# An antibody against the helix and strand of a bleomycin resistance protein

An aspartate stands near the end of a helix on the bleomycin resistance protein from Pseudomonadota, a negative charge between a pair of lysines and a neighbouring strand. This surface is the site for our binder, an antibody Fv.

Target sequence: MIDVFPEADTLPLFPSRDFKKTIAFYDKLGFGVDLHVPGPEGYLILVSGPMELHFFPCPDLDPKTSIVGVYIRSDDVDTLFDIISPEFLPGEGIPRYEPPADRPWGMREFYVVDEDGSILKFGQQIE

Starting Fv: VH: QVQLVQSGAEVKKPGASVKVSCKAFGYIFTYFYIHWVRQAPGQGLEWVGWINADSGETNYAQKFQGRVTMTRDTSISTAYMELSRLRSDDTAVYYCARVKGPYSTFDIWGQGTMVTVSS VL: DIQMTQSPSSVSASVGDRVTIACRASESSYGLLNWYQQRPGKAPQLLIYADDFLQSGVPSRFSGSGSGTDFTLTINSLQPEDFATYYCQQSSYDGVTFGGGTKLEIK

Predicted starting complex, target first:
């Protein structure tokens, strides 16, 4: 009988309508290609230091209906925001970003929505 | 400012070794790979290998296996390439370049280090 | 290893011309193709990545096209500052390969 969940890594898995466009979008956010397998049964892995994102092909996706995302905890979201530098994106729509702000639930957060509607939310505990 | 600054020009005799340094500024050194690329006078670009700045893992072009060693010192954000048993056809400018993933683009290049091998 | 063959090895053209440079891989791989410009005495600079995406700050007169084994860099309305050598490059699990280069001379 398992008492606790065994130690393992959890990795985000997002849809992508077009892997080359996803590569170009995330390149501007500091990600590089670790694995690229094209085609309908393909796979894409992007990395930025310790960050690792996985993608599967979904060419018929409607980005407005996407509900997928990842929450990323950081000790310094303001520095991370400056490193990622997402301000080339618009402030509304898909894709978009929102700058760091304090939230009522005790977190300082910013987020990025990619071209396929997936959200990367970055949060730091306020203390 | 993000940049790579390499050590100065070297003149060596055949059979010697050379160690070129590449110091990183303005970014988190361990989040990137450092590749080494050389260019003989009047010739094209030739890949030498890469090092993962975090793990120290390396991958060398077949031509250089057994003669090249790539290392790094994360405490001073510096990568090194040492080439041994030098020959006259190793005369080249040696570049270091930053790469986000192992199979991505070379987005920041060092200024190059001229290594001249002559008797 | 994948071999990258560039052609032509050199080309002379006038300001305002359209120039096309070809790059061929010896076999299809999942590796993506990049293009670099190297001006005399300088380190290479990235122009095009992932086959056809323009690097930030690169003039729109540069474009990439192709897929699989056959790739093309196109320079529309050639300018005097485009005098340089151009390299294609791809990466795969077994390493990084550059093309032999194409020297562009402005006549």
């Amino acid at each position: 009988m398992i008492d606790v969940f065994p130690e393992a890594d959890t990795l985000p898995l997002f849809p992508s309508r077009d892997f080359k466009k996803t590569i170009a979008f995330y390149d501007k956010l500091g990600f590089g290609v670790d694995l690229h397998v094209p085609g309908p049964e393909g796979y894409l892995i992007l990395v930025s230091g310790p960050m690792e994102l996985h993608f599967f092909p979904c060419p018929d996706l409607d980005p407005k209906t996407s509900i997928v995302g990842v929450y990323i905890r950081s000790d310094d979201v303001d520095t991370l925001f400056d490193i990622i530098s997402p301000e080339f994106l618009p402030g509304e729509g898909i894709p978009r970003y929102e700058p760091p702000a304090d939230r009522p639930w005790g977190m300082r957060e910013f987020y990025v929505v990619d071209e396929d509607g997936s959200i990367l939310k970055f949060g730091q505990q306020i203390e | 400012q993000v940049q790579l600054v390499q050590s100065g020009a070297e003149v060596k005799k055949p059979g010697a070794s050379v160690k070129v340094s590449c110091k990183a500024f303005g970014y988190i050194f361990t989040y990137f790979y450092i590749h080494w690329v050389r260019q003989a006078p009047g010739q094209g670009l030739e890949w030498v290998g890469w090092i993962n700045a975090d793990s120290g893992e390396t991958n060398y072009a077949q031509k250089f296996q057994g003669r090249v060693t790539m290392t790094r010192d994360t405490s001073i954000s510096t990568a090194y390439m040492e080439l041994s048993r030098l020959r006259s056809d190793d005369t080249a400018v040696y570049y270091c370049a930053r790469v986000k993933g192992p199979y991505s683009t070379f987005d920041i290049w060092g200024q190059g280090t001229m290594v001249t091998v002559s008797s | 290893d994948i071999q990258m063959t560039q052609s032509p090895s050199s080309v002379s053209a006038s300001v305002g011309d359209r120039v096309t440079i070809a790059c061929r891989a010896s076999e299809s791989s999942y590796g993506l193709l990049n293009w670099y410009q190297q001006r005399p005495g300088k380190a290479p600079q990235l122009l095009i990545y992932a086959d056809d995406f323009l690097q930030s700050g690169v003039p729109s007169r540069f474009s990439g096209s192709g897929s699989g084994t056959d790739f093309t860099l196109t320079i529309n309305s050639l300018q005097p500052e485009d005098f340089a050598t151009y390299y294609c490059q791809q990466s795969s699990y077994d390493g990084v390969t550059f093309g032999g280069g194409t020297k562009l001379e402005i006549k």

Every structure and outcome here comes from prediction, with no assay behind it. Numbering is sequential along each chain; antibody residues are marked heavy or light, and all others belong to the target.

At the start, heavy Lys100 pairs with that aspartate, Asp27, while light Asp51 and light Asp52 pair with Lys20. CDR-H3 lies beside the strand running from Gly32 to Val37. Each candidate is made from the best design so far, the baseline, and compared with it.

## The light chain against the helix

The first candidate carries light Leu32→Tyr, replacing a CDR-L1 leucine nestled among target Lys20, Ile23 and His36. The mutation is predicted to diminish binding sharply. No reliable pose emerges, perhaps because the ring is too bulky for that space.

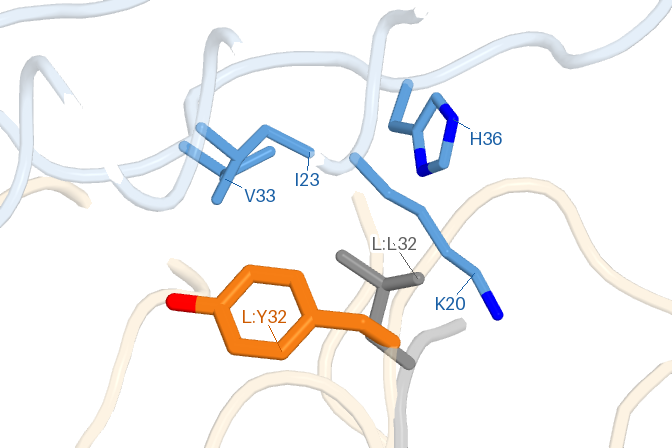
Light Leu32→Tyr is shown with the old side chain gray, the new one orange, and target Lys20, Ile23 and His36 blue. Dashes in these pictures mark polar contacts in a single prediction; the discussion ignores those that don't recur across predictions.

Next, heavy Gly101→Ile comes with light Tyr49→Phe. The glycine grazes target Gly32, Val33 and Val47, and the framework tyrosine rests on Ala24 and Asp27. The calculation strongly disfavors the pair and cannot place the antibody with confidence. Crowding at the glycine or loss of the hydroxyl could be responsible.

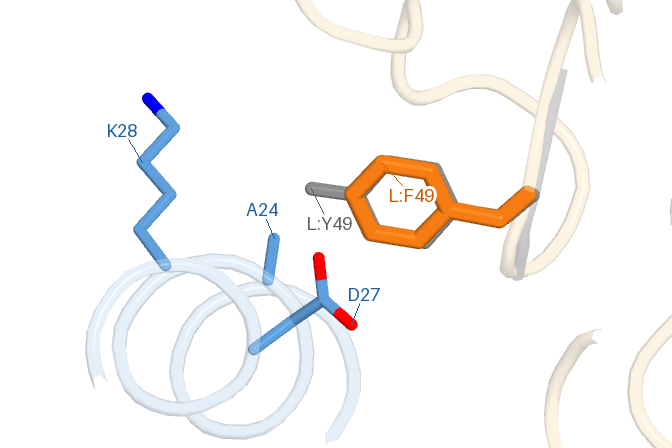
Light Tyr49→Phe is laid onto the baseline pose beside target Ala24, Asp27 and Lys28.

Light Tyr49→Trp revisits that contact with Ala24 and Asp27, together with light Phe53→Tyr, where the CDR-L2 ring covers Lys20, Lys21 and Ala24. The combination is predicted to be harmless but no better, and is set aside. The tryptophan additionally reaches Ile23, the new tyrosine loses Lys21, and the backbone of light Ala50 gains a hydrogen bond to Lys20. Gains and losses may cancel.

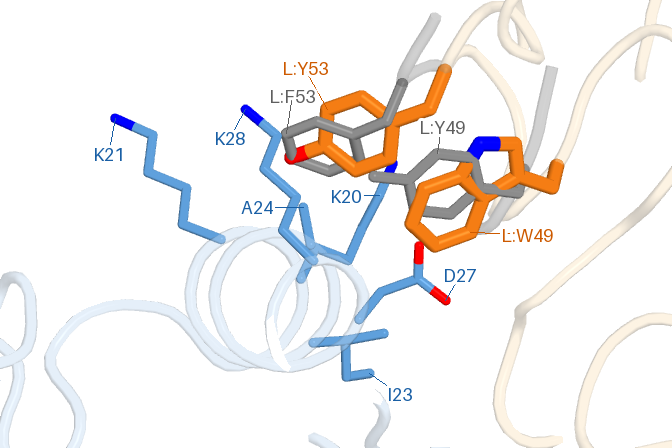
Light Tyr49→Trp and light Phe53→Tyr appear with target Lys20, Lys21, Ile23, Ala24 and Asp27.

Light Leu32→Ser puts a small polar group where leucine meets Lys20, Ile23 and His36. The modelled interaction gets much weaker, with no dependable pose. Since tyrosine also fares badly, this spot seems to need a hydrophobic side chain of a particular size.

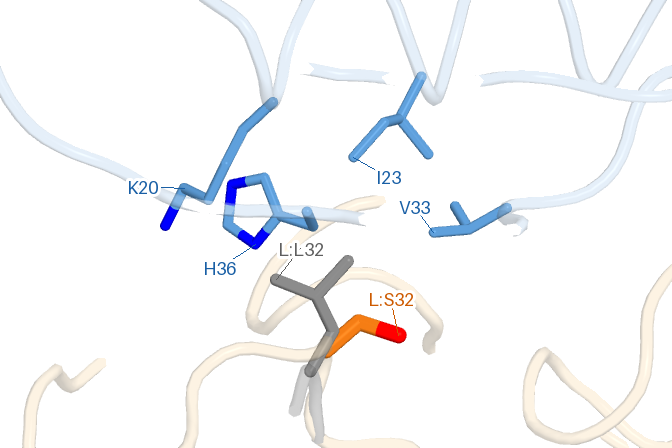
Light Leu32→Ser is superimposed on the baseline pose among target Lys20, Ile23 and His36.

## CDR-H3 at the start of the strand

Heavy Ser104→Gln lengthens a residue that sits against target Gly32. This is predicted to be very harmful, and the complex becomes uncertain. A glycine lets its partner approach the main chain closely, and glutamine may fit that approach poorly.

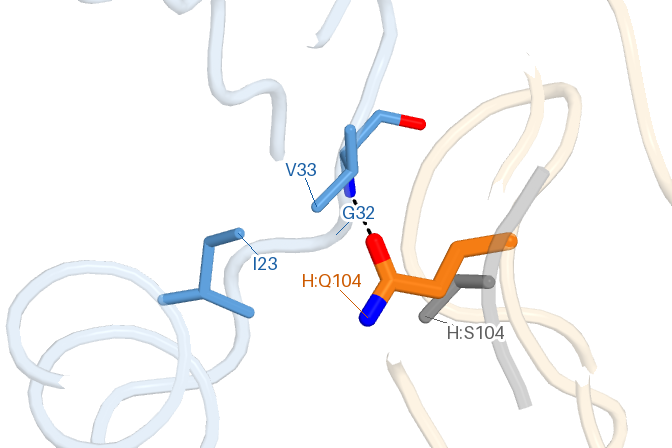
Heavy Ser104→Gln is drawn with target Ile23, Gly32 and Val33.

Heavy Ser104→Thr keeps the hydroxyl beside Gly32 and adds a methyl group. It is heavily disfavored by the calculation, again without a trustworthy pose. A hydroxyl alone appears insufficient, and branching so near the backbone may disturb the loop.

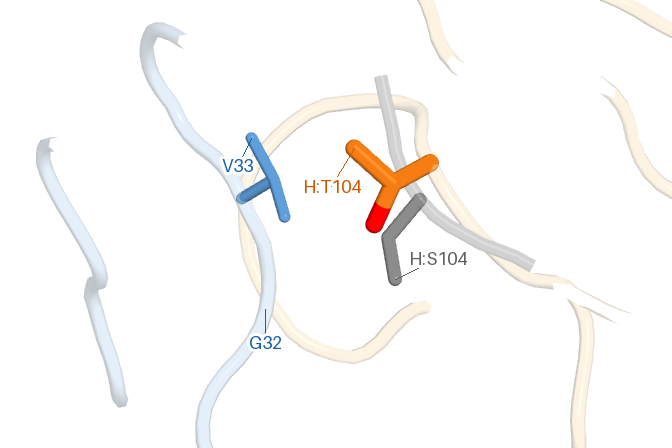
Heavy Ser104→Thr is shown beside target Gly32 and Val33.

## CDR-L2 and the lysine pair

Light Phe53→Leu swaps the ring over Lys20, Lys21 and Ala24 for an aliphatic group. Predicted binding is essentially unchanged, so phenylalanine stays. Leucine touches only Ala24, and light Tyr49 trades its Ala24 contact for a hydrogen bond to Asp27. Light Tyr30 loses its backbone bond to His36, and light Leu32 its contact with Lys20. The ring itself looks dispensable.

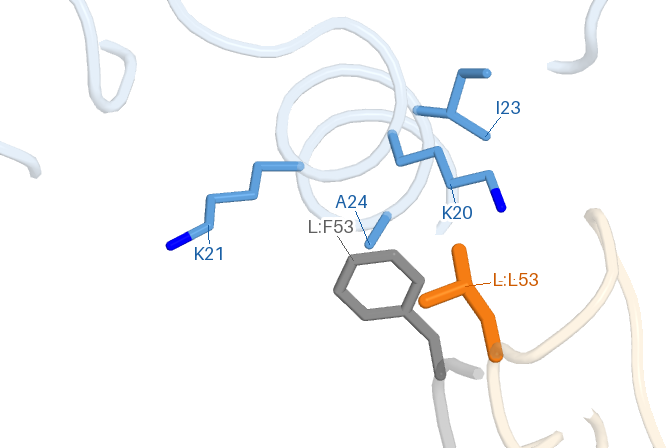
Light Phe53→Leu appears with target Lys20, Lys21 and Ala24.

Light Phe53→Arg brings a positive charge to the same patch. Binding is predicted to fall steeply. There is no convincing pose to inspect, but repulsion from the two target lysines is a natural explanation.

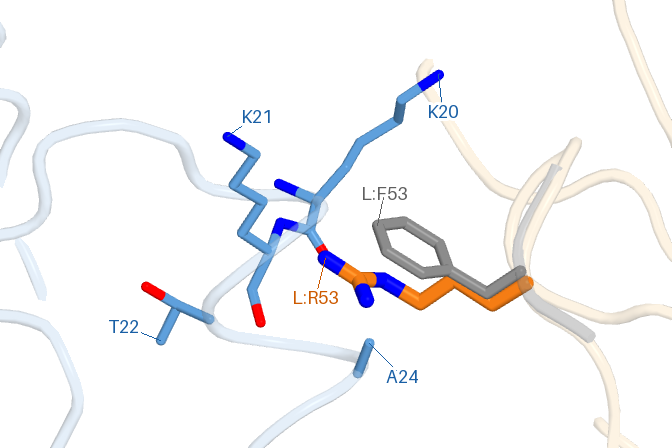
Light Phe53→Arg is overlaid on the baseline pose near target Lys20, Lys21 and Ala24.

## CDR-H3 along the strand

Heavy Tyr103→Lys alters a residue that only brushes target Val33 and Asp34. The modelled interaction becomes far weaker, leaving the antibody's placement unresolved. Despite the nearby aspartate, a charge may be costly beside the strand's hydrophobic residues.

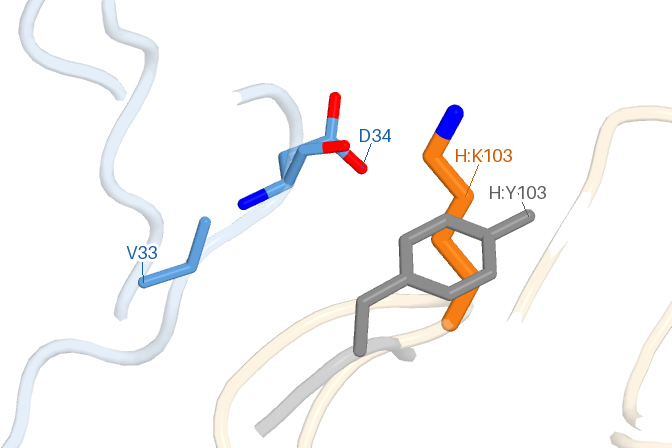
Heavy Tyr103→Lys is drawn next to target Val33 and Asp34.

Heavy Tyr103→Leu replaces that same glancing ring with a smaller nonpolar group. It is predicted to boost binding and joins the baseline. The leucine lies against Val33 and Leu35, and its backbone hydrogen-bonds to that of Val33. Heavy Ser104 leaves Gly32 to bond with the Val33 backbone too, while light Asp52 loses its salt bridge to Lys20. Leucine probably lets the loop settle closer to the strand.

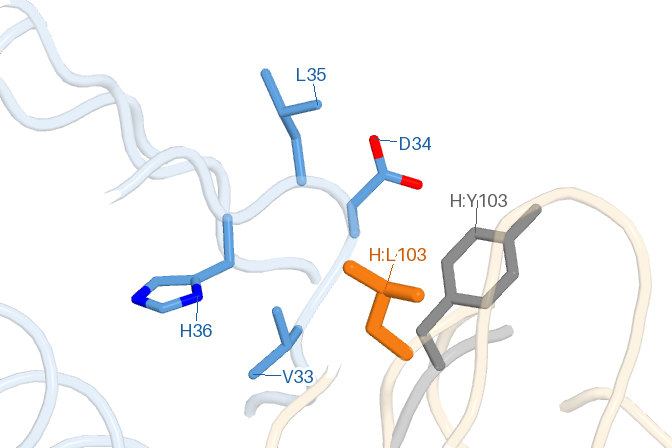
Heavy Tyr103→Leu is shown with target Val33, Asp34, Leu35 and His36.

Heavy Leu103→Ile and light Leu32→Ile exchange two leucines for their isomer. The first contacts Val33 and Leu35, and the second now touches Lys20 and His36. Together they are predicted to be severely harmful, and no pose is credible. Moving the branch toward the backbone may spoil either fit, though we cannot tell which.

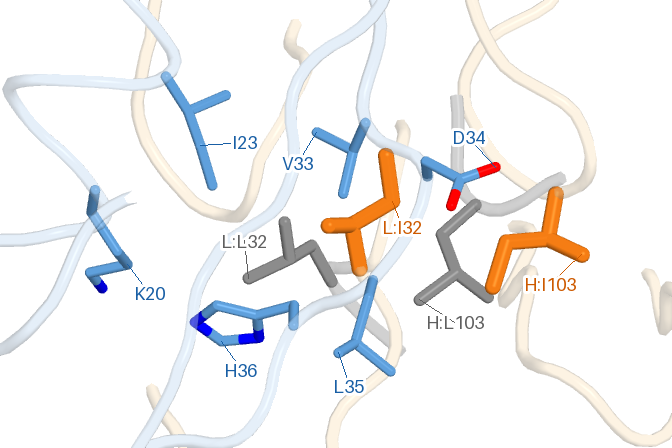
Heavy Leu103→Ile and light Leu32→Ile are laid onto the baseline pose with target Lys20, Val33, Leu35 and His36.

## CDR-H2

Heavy Asn52→Tyr changes a residue with no consistent target contact. The calculation favors it, and it is carried forward. The tyrosine makes no lasting contact either, so the interface does not explain the gain.

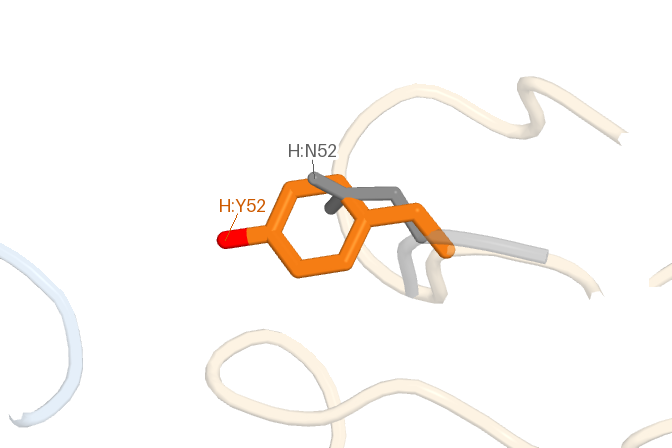
Heavy Asn52→Tyr is shown with no target residue near enough to draw.

## Between Asp27 and the strand

Heavy Ser104→Tyr replaces the serine bonded to the Val33 backbone, while light Phe53→Tyr modifies the ring over Lys20, Lys21 and Ala24. This candidate is predicted to diminish binding. Heavy Tyr104 touches Ile23, Gly32 and Val33 and hydrogen-bonds to Asp27, but the serine's bond is gone. Light Tyr53 loses Lys21, heavy Lys100 loses Gly32, and light Leu32 loses Lys20, which regains its bridge with light Asp52. Light Tyr53 was tolerated in an earlier pairing, making the serine's loss the likelier cause, though it is not isolated here.

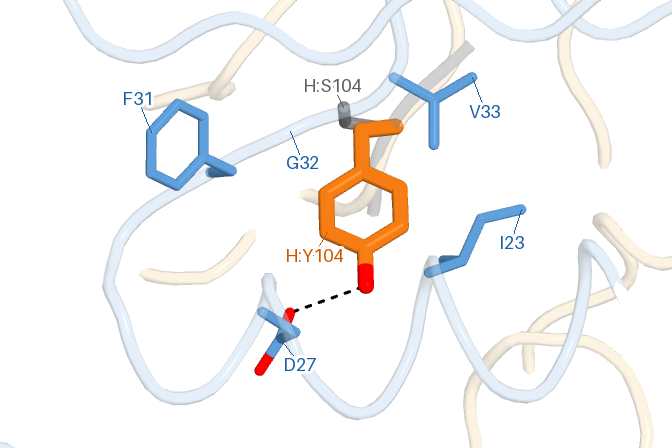
Heavy Ser104→Tyr appears among target Ile23, Asp27, Gly32 and Val33.

Heavy Lys100→Tyr substitutes a neutral ring for the lysine that bridges to Asp27 and lies across Gly30 and Gly32. The modelled interaction weakens drastically, with no clear pose. Losing the charge pair is the probable reason.

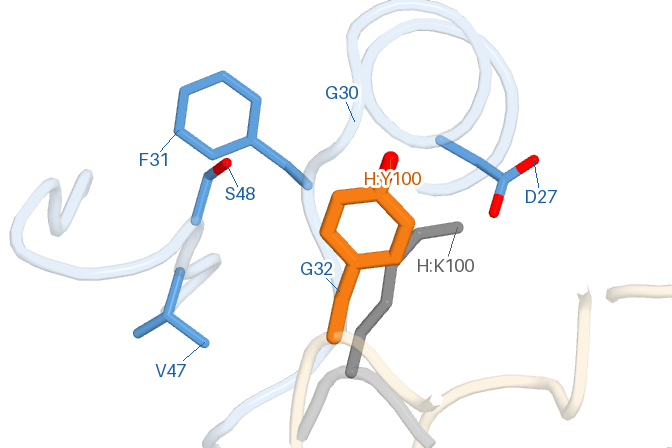
Heavy Lys100→Tyr is drawn with target Asp27, Gly30 and Gly32.

Heavy Gly101→Asp adds a carboxylate where the loop skims Val33 and Val47. It is strongly disfavored, and the calculation finds no secure placement. Taken with the earlier candidate containing isoleucine here, this suggests little room for a side chain, or a backbone shape that needs glycine.

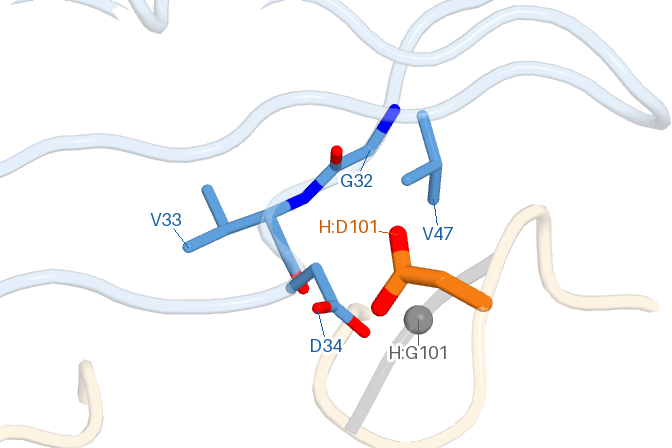
Heavy Gly101→Asp is shown near target Val33, Asp34 and Val47.

Heavy Pro102→Ile is paired with light Gln55→Ala. The proline leans on Asp34, and the glutamine scarcely reaches Asp27. The pair is predicted to be helpful, and both are kept. Heavy Ile102 still touches Asp34, and its backbone now hydrogen-bonds to that residue and to the Val33 backbone. Light Ala55 has no regular contact, light Tyr49 gains a bond to Asp27, and light Tyr93 shifts its bond from the backbone of Asp34 to that of His36. Replacing proline frees an amide NH, which plausibly aids strand pairing, but neither mutation is tested alone.

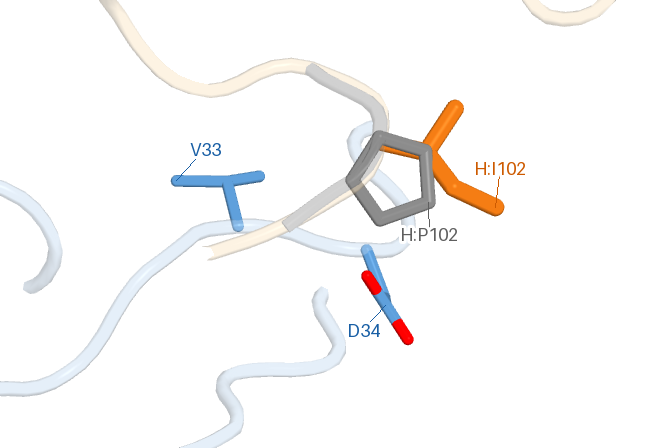
Heavy Pro102→Ile appears beside target Val33 and Asp34.

## The whole interface

The best design carries heavy Asn52→Tyr, heavy Pro102→Ile, heavy Tyr103→Leu and light Gln55→Ala. Its predicted binding is far better than the start's, with moderate confidence in the modelled interface.

Final Fv: VH: QVQLVQSGAEVKKPGASVKVSCKAFGYIFTYFYIHWVRQAPGQGLEWVGWIYADSGETNYAQKFQGRVTMTRDTSISTAYMELSRLRSDDTAVYYCARVKGILSTFDIWGQGTMVTVSS VL: DIQMTQSPSSVSASVGDRVTIACRASESSYGLLNWYQQRPGKAPQLLIYADDFLASGVPSRFSGSGSGTDFTLTINSLQPEDFATYYCQQSSYDGVTFGGGTKLEIK

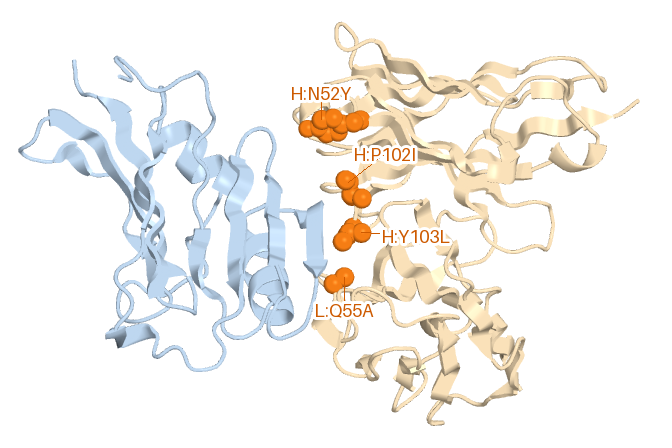
The final complex shows the target in pale blue and the antibody in pale orange, with side chains that differ from the start as orange spheres.

The predictions favor a CDR-H3 that pairs its backbone with target Val33. That means a positive heavy Lys100 for Asp27, an unencumbered heavy Gly101, a hydrophobic heavy Leu103 against Val33 and Leu35, and a small hydrogen-bonding heavy Ser104. A free backbone NH at heavy position 102 probably helps, and heavy Tyr52 is favored for reasons unseen.

On the helix side, they favor light Leu32 against Ile23 and His36, and retain an aromatic light Tyr49 beside Asp27 and an acidic light Asp51 opposite Lys20. Light position 53 accepts an uncharged ring or leucine. Farther along the strand, light Tyr30 and light Tyr93 hydrogen-bond to His36, while heavy Tyr31 covers the loop at Gly49 and Pro50.

The calculations argue against positive charge at light position 53 or heavy position 103, and against the tested replacements of heavy Lys100, heavy Gly101, heavy Ser104 and light Leu32, even one as modest as serine to threonine.